Q: What is the target, and where does the binder sit on it?

A: It is an ECF-subfamily RNA polymerase sigma-70 factor from Bacteroidota. The site is a helical surface where an aromatic patch lies beside polar and charged residues, and the binder is a nanobody.

Q: The target sequence is: MSTNQIKNLSEDELLEGLLNGDTYAFDYIFHKFYGALCLFATRLTSDKFTAEEIVQDIFCKLWSKRTDFHSLNSIKAFLYISTRNASMNALKKQSRKMKHDLEFAFFTDGFEEPFINEIIYIEALREISAEVNALPEQCGKIIKMIFEDGLQPKEIADKLDIAISTVYNQKMRGLSILRKRLSDRGFAVLTSLILSIYFK

The starting nanobody is: QVQLVESGGGLVQAEGSLRLSCLVSGDVSSLPLMGWYRQAPGKQREFVARILLKTYTKYADSVRGRFTISKDNSKKTLYLQMGSLQPEDTAVYYCRLIGKDDYWGQGTQVTVSS

Co-folded model of the target and the binder:
Amino acid sequence: MSTNQIKNLSEDELLEGLLNGDTYAFDYIFHKFYGALCLFATRLTSDKFTAEEIVQDIFCKLWSKRTDFHSLNSIKAFLYISTRNASMNALKKQSRKMKHDLEFAFFTDGFEEPFINEIIYIEALREISAEVNALPEQCGKIIKMIFEDGLQPKEIADKLDIAISTVYNQKMRGLSILRKRLSDRGFAVLTSLILSIYFK
Amino acid sequence: QVQLVESGGGLVQAEGSLRLSCLVSGDVSSLPLMGWYRQAPGKQREFVARILLKTYTKYADSVRGRFTISKDNSKKTLYLQMGSLQPEDTAVYYCRLIGKDDYWGQGTQVTVSS
Repeated sequence: MSTNQIKNLSEDELLEGLLNGDTYAFDYIFHKFYGALCLFATRLTSDKFTAEEIVQDIFCKLWSKRTDFHSLNSIKAFLYISTRNASMNALKKQSRKMKHDLEFAFFTDGFEEPFINEIIYIEALREISAEVNALPEQCGKIIKMIFEDGLQPKEIADKLDIAISTVYNQKMRGLSILRKRLSDRGFAVLTSLILSIYFK
Repeated sequence: QVQLVESGGGLVQAEGSLRLSCLVSGDVSSLPLMGWYRQAPGKQREFVARILLKTYTKYADSVRGRFTISKDNSKKTLYLQMGSLQPEDTAVYYCRLIGKDDYWGQGTQVTVSS
């Protein structure tokens, strides 16, 4: 089967080729995502050599586990999550400069591969979640009910058996703390935007 | 039906060189992921090197800079060029192909004398 036939295949036919051990299907998937994943991992690790080895190892795992995947979307999720997790483990902690560089790219030109922008967004959500979990107990509980459960202030007041004015005061206190703590983080612009969407 | 046969092992003095070969035979159309592993007496089998597709190589830290993995797809042969050999490189070396299934060779003995 020629390379041109693989380029004309549907996503289902490409996945089936991978499952059957077709190297042309694997080679196509590899080169489609390798460059973008390496760029993303390089920004997380600040080391191109480490990033390339991480991504290559992830593709070795994809090949070994290929029969576990039932859609191209699940392959993309595997590649994305595994690369992020391996990169974070290699660094243990992302630097502020590296996160700022990713945020800048997200807002100015973005990456050519949409799933890289999804990674940046998810990392910003993780930073918000970590700071929400660090809030004082009372305001943290109310913030979680808004952010995670989608509850309105009146519903929160009823469920907690407290005055609605207390809900508003604790919401404003929690948001103030979050904005201050997140303003110095690597995704400060993106996290501020996300908070404005959820709490306006 | 798919067989991996290693060759090129033997006895060599420290600082010497050897080149291992692994011939893949049988009904296999491609070699997307191959590697070398080794097992010293009384130790667990350990990773030495792998090659992904044509050119994407990785080495264990203990062999980086001394060993070179390569592959010839037309000959269905995997190679390991081993240089600057030390007694601690003494082991049985195994070829591995991760194709449709996971295939291993029988191994070839490498013995490095001091």

With each chain numbered sequentially, not by an antibody scheme, how do they meet?

A: Binder Pro32 and Leu33 in CDR1 and Ile98 in CDR3 gather around target Trp63. In CDR2, Leu52 and Leu53 cover target Phe26 and Phe30, while Arg50 and Lys58 pair with target Asp57. All structures and effects discussed here come from a structural model, so they are plausible predictions that no measurement has confirmed.

Q: What does p.Arg50Lys do in CDR2?

A: It gives a far poorer predicted binder than the parent sequence, meaning the best design so far. Arg50 hydrogen-bonds to target Gln56, forms a salt bridge with target Asp57 and rests against target Cys60. With lysine, the nanobody cannot be placed reliably. Charge alone seems insufficient, perhaps because arginine's broad guanidinium group can serve two polar partners at once.

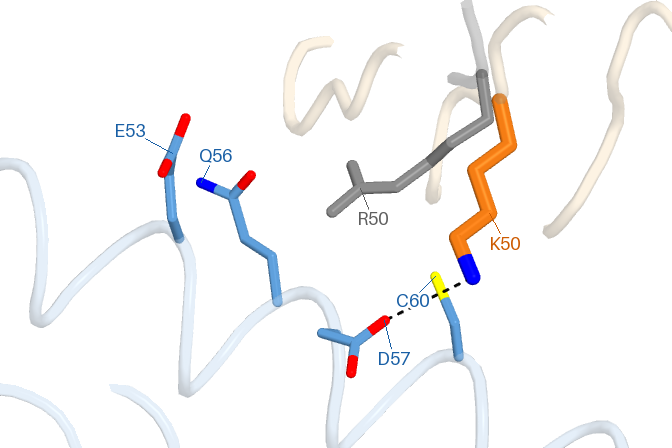
The p.Arg50Lys change beside target Glu53, Gln56, Asp57 and Cys60, with the old side chain gray, the new one orange and target residues blue. Dashes in these pictures mark polar contacts in a single prediction; some don't hold up in repeat predictions, and the text doesn't count them.

Q: How about p.Pro32Phe in CDR1?

A: That variant is predicted to bind much worse. Proline lies against target Trp63. Phenylalanine also reaches target Thr23 and Phe26, but binder Ser30 loses its hydrogen bond to Thr23. The bulky ring may displace the loop, or the loop may need proline's rigidity.

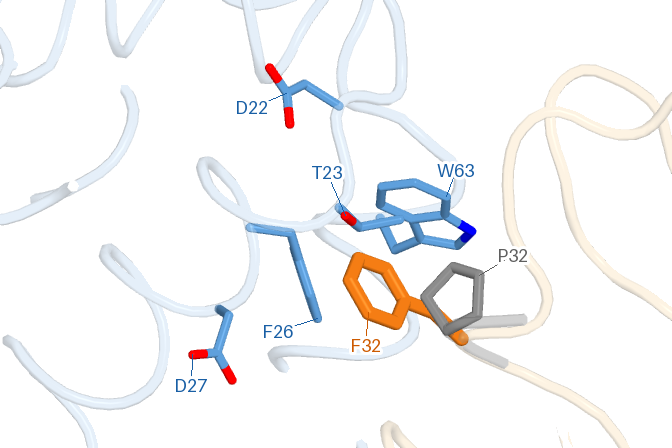
The p.Pro32Phe change with target Thr23, Phe26 and Trp63.

Q: And p.Lys100Asn in CDR3?

A: Predicted binding is essentially unchanged, so the parent sequence stays. Lysine only grazes target Arg66, whereas asparagine hydrogen-bonds to it, and binder Ile98 gains contact with target Ser64. The new bond may do little more than replace one to water.

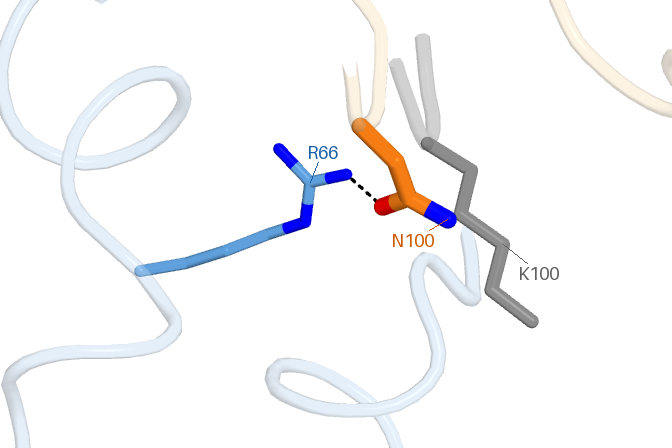
The p.Lys100Asn change beside target Arg66.

Q: What comes of p.Ile98Trp in the same loop?

A: It is predicted to bind about equally well and is not kept. The backbone hydrogen bond to target Trp63 survives, but isoleucine's packing there disappears. Binder Gly99 loses its backbone bond to target Arg66, while binder Ser30 gains a bond to the backbone of target Gly21. These shifts may cancel out.

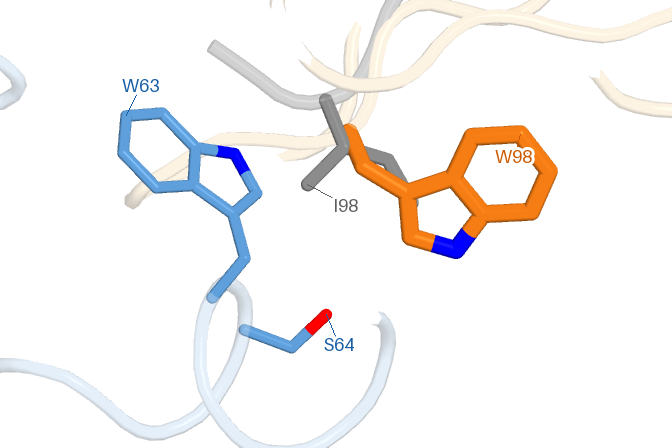
The p.Ile98Trp change near target Trp63 and Ser64.

Q: How does p.Leu52Val fare in CDR2?

A: It is a much poorer predicted binder. Leu52 nestles among target Phe26, Phe30, Gln56 and Cys60, and the valine variant has no dependable docking position. Valine is still hydrophobic, but is probably too short to fill that space.

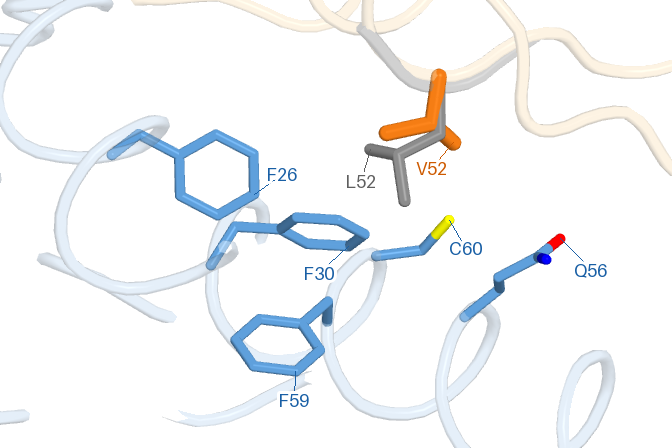
The p.Leu52Val change overlaid on the parent pose, with target Phe26, Phe30, Gln56 and Cys60.

Q: What about p.Tyr56Phe, also in CDR2?

A: This one is predicted to bind worse. Both rings lie against target Phe30, Tyr34 and Gln56, so those contacts do not explain the drop. Only the hydroxyl is removed, which suggests that a polar tip is useful here.

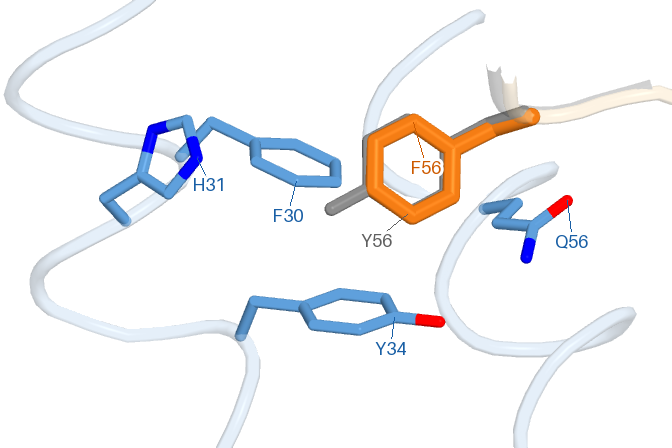
The p.Tyr56Phe change among target Phe30, His31, Tyr34 and Gln56.

Q: What happens with p.Leu52Gln?

A: Predicted binding is far worse, and no trustworthy arrangement of the complex emerges. Glutamine has the reach that valine lacks, but would put a polar amide where leucine meets target Phe26 and Phe30. Together, the two trials suggest that both shape and hydrophobicity matter.

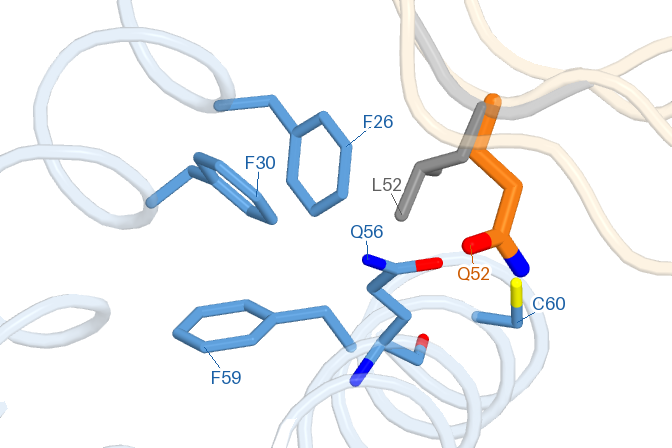
The p.Leu52Gln change overlaid on the parent pose, with target Phe26, Phe30, Gln56 and Cys60.

Q: And p.Thr55Ser in CDR2?

A: It is a better predicted binder and becomes the parent sequence. Neither residue touches the target consistently, so contacts offer no explanation. Removing threonine's methyl group might help the loop settle and position its neighbours.

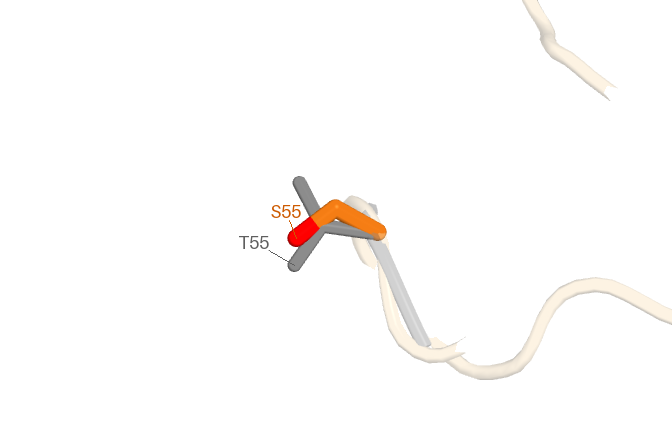
The p.Thr55Ser change, with no target residue near enough to draw.

Q: With Ser55 in place, what does p.Lys58Arg do in that loop?

A: The variant is predicted to bind worse, so lysine stays. Lys58 touches target Glu53 and Asp57 and forms a salt bridge with the latter. Arginine bridges to both, which leaves the decline unexplained by its contacts. It might compete with binder Arg64, a framework residue that pairs with target Glu53.

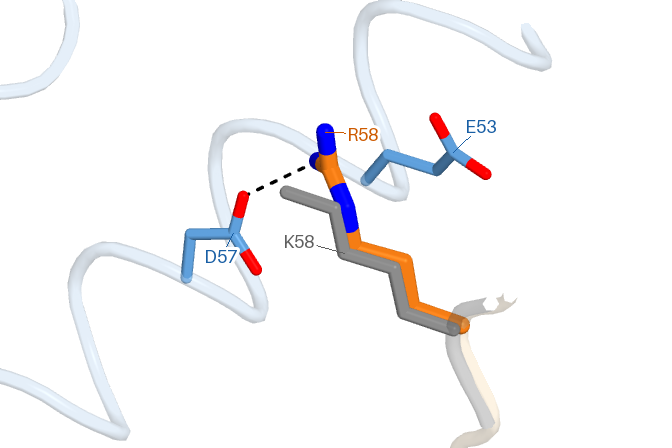
The p.Lys58Arg change beside target Glu53 and Asp57.

Q: How does p.Leu33Phe turn out in CDR1?

A: The result is a far poorer predicted binder. Phenylalanine meets target Cys60 and Trp63, just as leucine does. With the partners unchanged the cause is uncertain, but the rigid ring may be too large to sit comfortably.

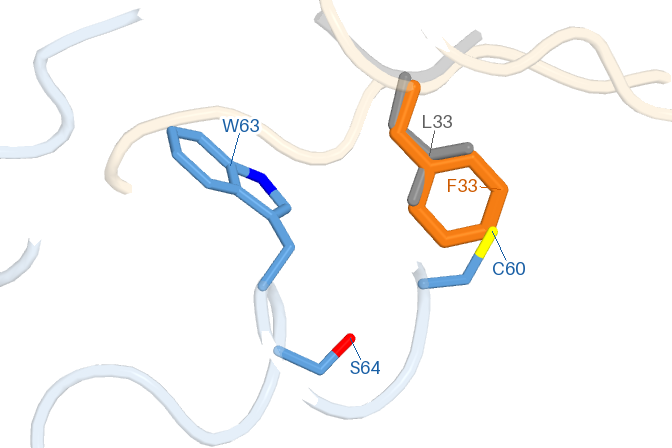
The p.Leu33Phe change with target Cys60, Trp63 and Ser64.

Q: And p.Leu33Val?

A: It is predicted to bind better, and Val33 joins Ser55 in the parent sequence. Valine keeps the contacts with target Cys60 and Trp63, while binder Pro32 now reaches target Phe26 and binder Arg50 presses against target Gln56. CDR3 gives up some grip: Ile98 stops packing against target Trp63, and Gly99 and Lys100 lose backbone hydrogen bonds to target Arg66. A smaller residue may let the centre of the interface fit closely enough to outweigh those losses.

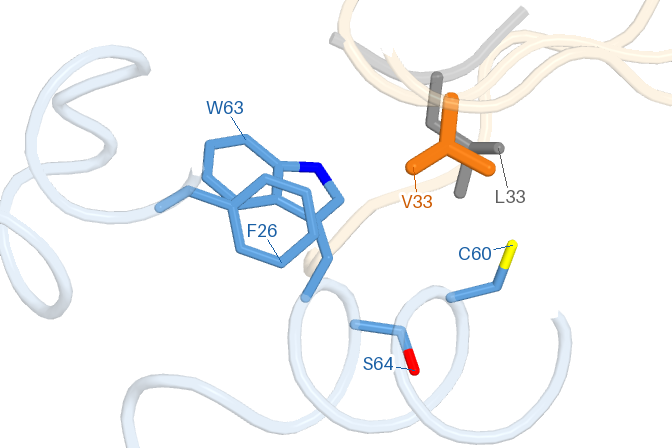
The p.Leu33Val change with target Phe26, Cys60, Trp63 and Ser64.

Q: What does the CDR2 pair p.Leu53Tyr/p.Lys58Arg do?

A: Together they make a much poorer predicted binder. Tyr53 retains leucine's contacts with target Phe26, Asp27 and Phe30 and adds a hydrogen bond to Asp27. Arg58 forms salt bridges with target Glu53 and Glu103 as well as Asp57, but its packing shifts to Glu103. Meanwhile, binder Ser30 loses its bond to target Thr23, and binder Leu52 loses contact with target Phe30. The new polar links may come at the expense of the hydrophobic fit. Arg58 is unfavourable alone in an earlier parent sequence, so tyrosine's share is unclear.

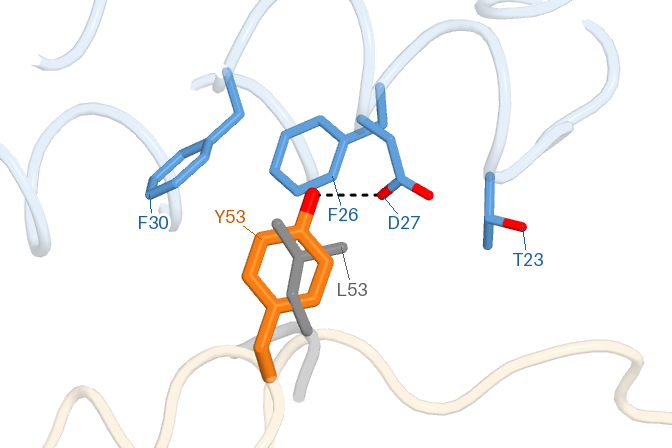
The p.Leu53Tyr change beside target Thr23, Phe26, Asp27 and Phe30.

Q: What about p.Ser30Gly/p.Gly99Asp, in CDR1 and CDR3?

A: This design is predicted to bind better, and both changes enter the parent sequence. Gly30 gives up serine's hydrogen bond to target Thr23 and hardly meets that residue. Where Gly99 only skims target Trp63, Ser64 and Arg66, Asp99 forms a salt bridge with Arg66. The charge pairing is a plausible reason, but glycine could also relax CDR1, and neither change is tested alone.

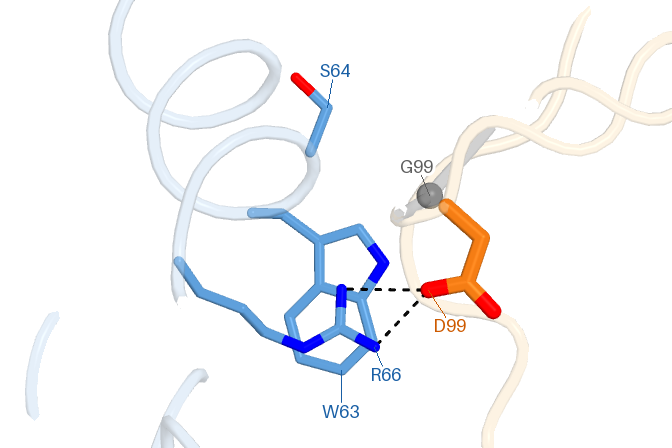
The p.Gly99Asp change near target Trp63, Ser64 and Arg66.

Q: How does p.Val33Phe do on this background?

A: It is predicted to bind far worse. Valine touches target Cys60 and Trp63, but phenylalanine keeps only Cys60, and binder Lys100 comes away from target Thr67. With valine ahead of leucine and phenylalanine well behind both, space here appears tight.

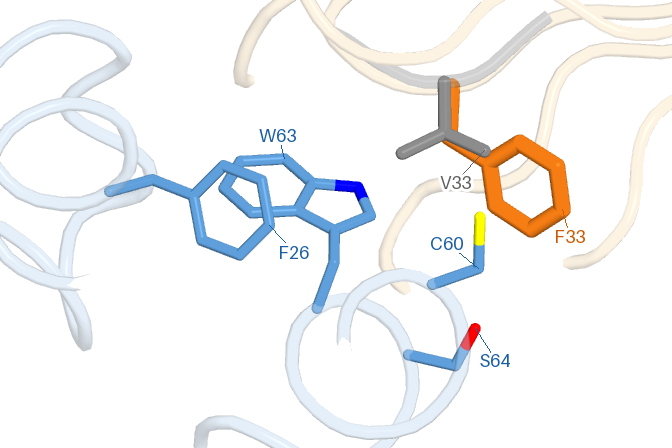
The p.Val33Phe change with target Phe26, Cys60, Trp63 and Ser64.

Q: What follows from p.Pro32Ile/p.Leu52Thr?

A: A far poorer predicted binder results, with no reliable placement on the target. In the parent sequence, Pro32 lies against target Phe26 and Trp63, and Leu52 against target Phe26, Phe30, Gln56 and Cys60. Short, polar threonine combines the suspected drawbacks of valine and glutamine at position 52, although losing proline may also contribute.

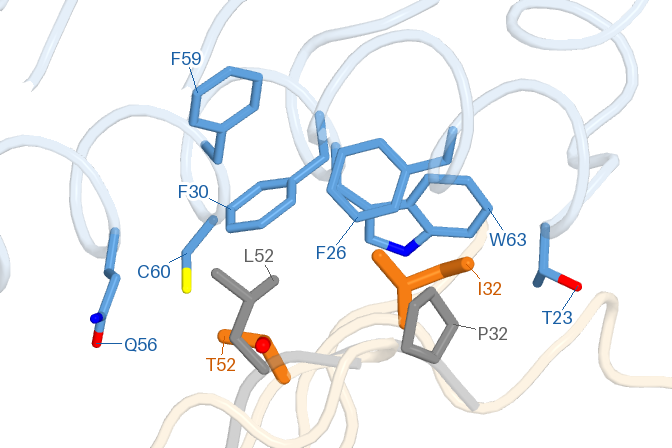
The p.Pro32Ile/p.Leu52Thr changes overlaid on the parent pose, with target Phe26, Phe30, Cys60 and Trp63.

Q: And p.Pro32Gly on its own?

A: Glycine makes it a poorer predicted binder. Proline's packing gives way to glancing contact with target Thr23, Phe26 and Trp63, and binder Arg64 no longer rests on target Phe49. Proline's ring probably supplies both a compact nonpolar surface and a restraint on the loop.

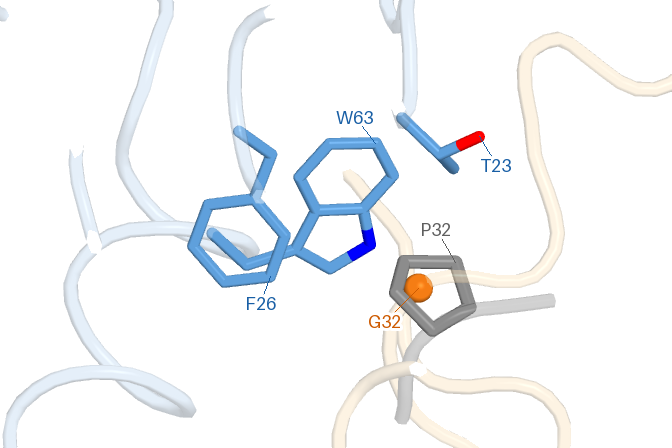
The p.Pro32Gly change beside target Thr23, Phe26 and Trp63.

Q: What does p.Pro32Asp/p.Val33Tyr give?

A: It is predicted to bind much worse, and its position on the target is uncertain. The original pair covers target Phe26, Cys60 and Trp63. Aspartate would bring a charge to that nonpolar patch and tyrosine would probably crowd it, but their effects cannot be separated.

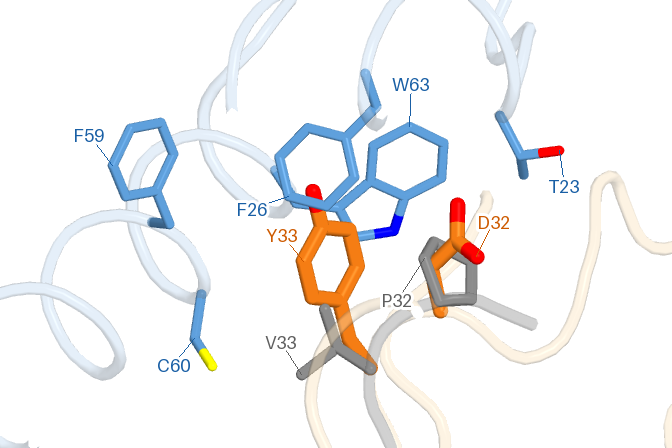
The p.Pro32Asp/p.Val33Tyr changes overlaid on the parent pose, with target Phe26, Cys60 and Trp63.

Q: Which design comes out best overall?

A: The one carrying p.Ser30Gly/p.Leu33Val/p.Thr55Ser/p.Gly99Asp. It is predicted to bind far better than the starting nanobody, and its interface is modelled with confidence.

Its sequence is: QVQLVESGGGLVQAEGSLRLSCLVSGDVSGLPVMGWYRQAPGKQREFVARILLKSYTKYADSVRGRFTISKDNSKKTLYLQMGSLQPEDTAVYYCRLIDKDDYWGQGTQVTVSS

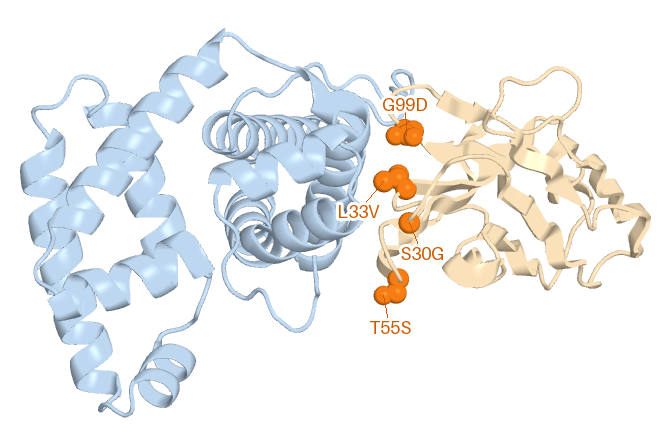
The whole final complex, with the target pale blue, the binder pale orange and side chains that differ from the start as orange spheres.

Q: What does this target want from a binder?

A: The predictions favor closely fitted nonpolar side chains over target Phe26, Phe30, Cys60 and Trp63: proline at binder position 32, a small valine at 33 and leucines at 52 and 53. Beside them, binder Tyr56 is preferred to phenylalanine, possibly because it can hydrogen-bond to target His31, as it does in the final design.

Around that centre, they favor complementary charges. Binder Arg50 and Lys58 pair with target Asp57, binder Arg64 with target Glu53, and binder Asp99 with target Arg66, though the gain with Asp99 is seen only alongside Gly30. Serine is preferred at binder position 55, apparently for indirect reasons, while positions 98 and 100 tolerate the replacements tried.

In the binder, the predictions argue against aromatic bulk at 32 or 33, glycine at 32, a shorter or polar residue at 52, and swapping arginine and lysine at 50 or 58. Extra contacts do not reliably improve predicted binding, so preserving the central fit comes first.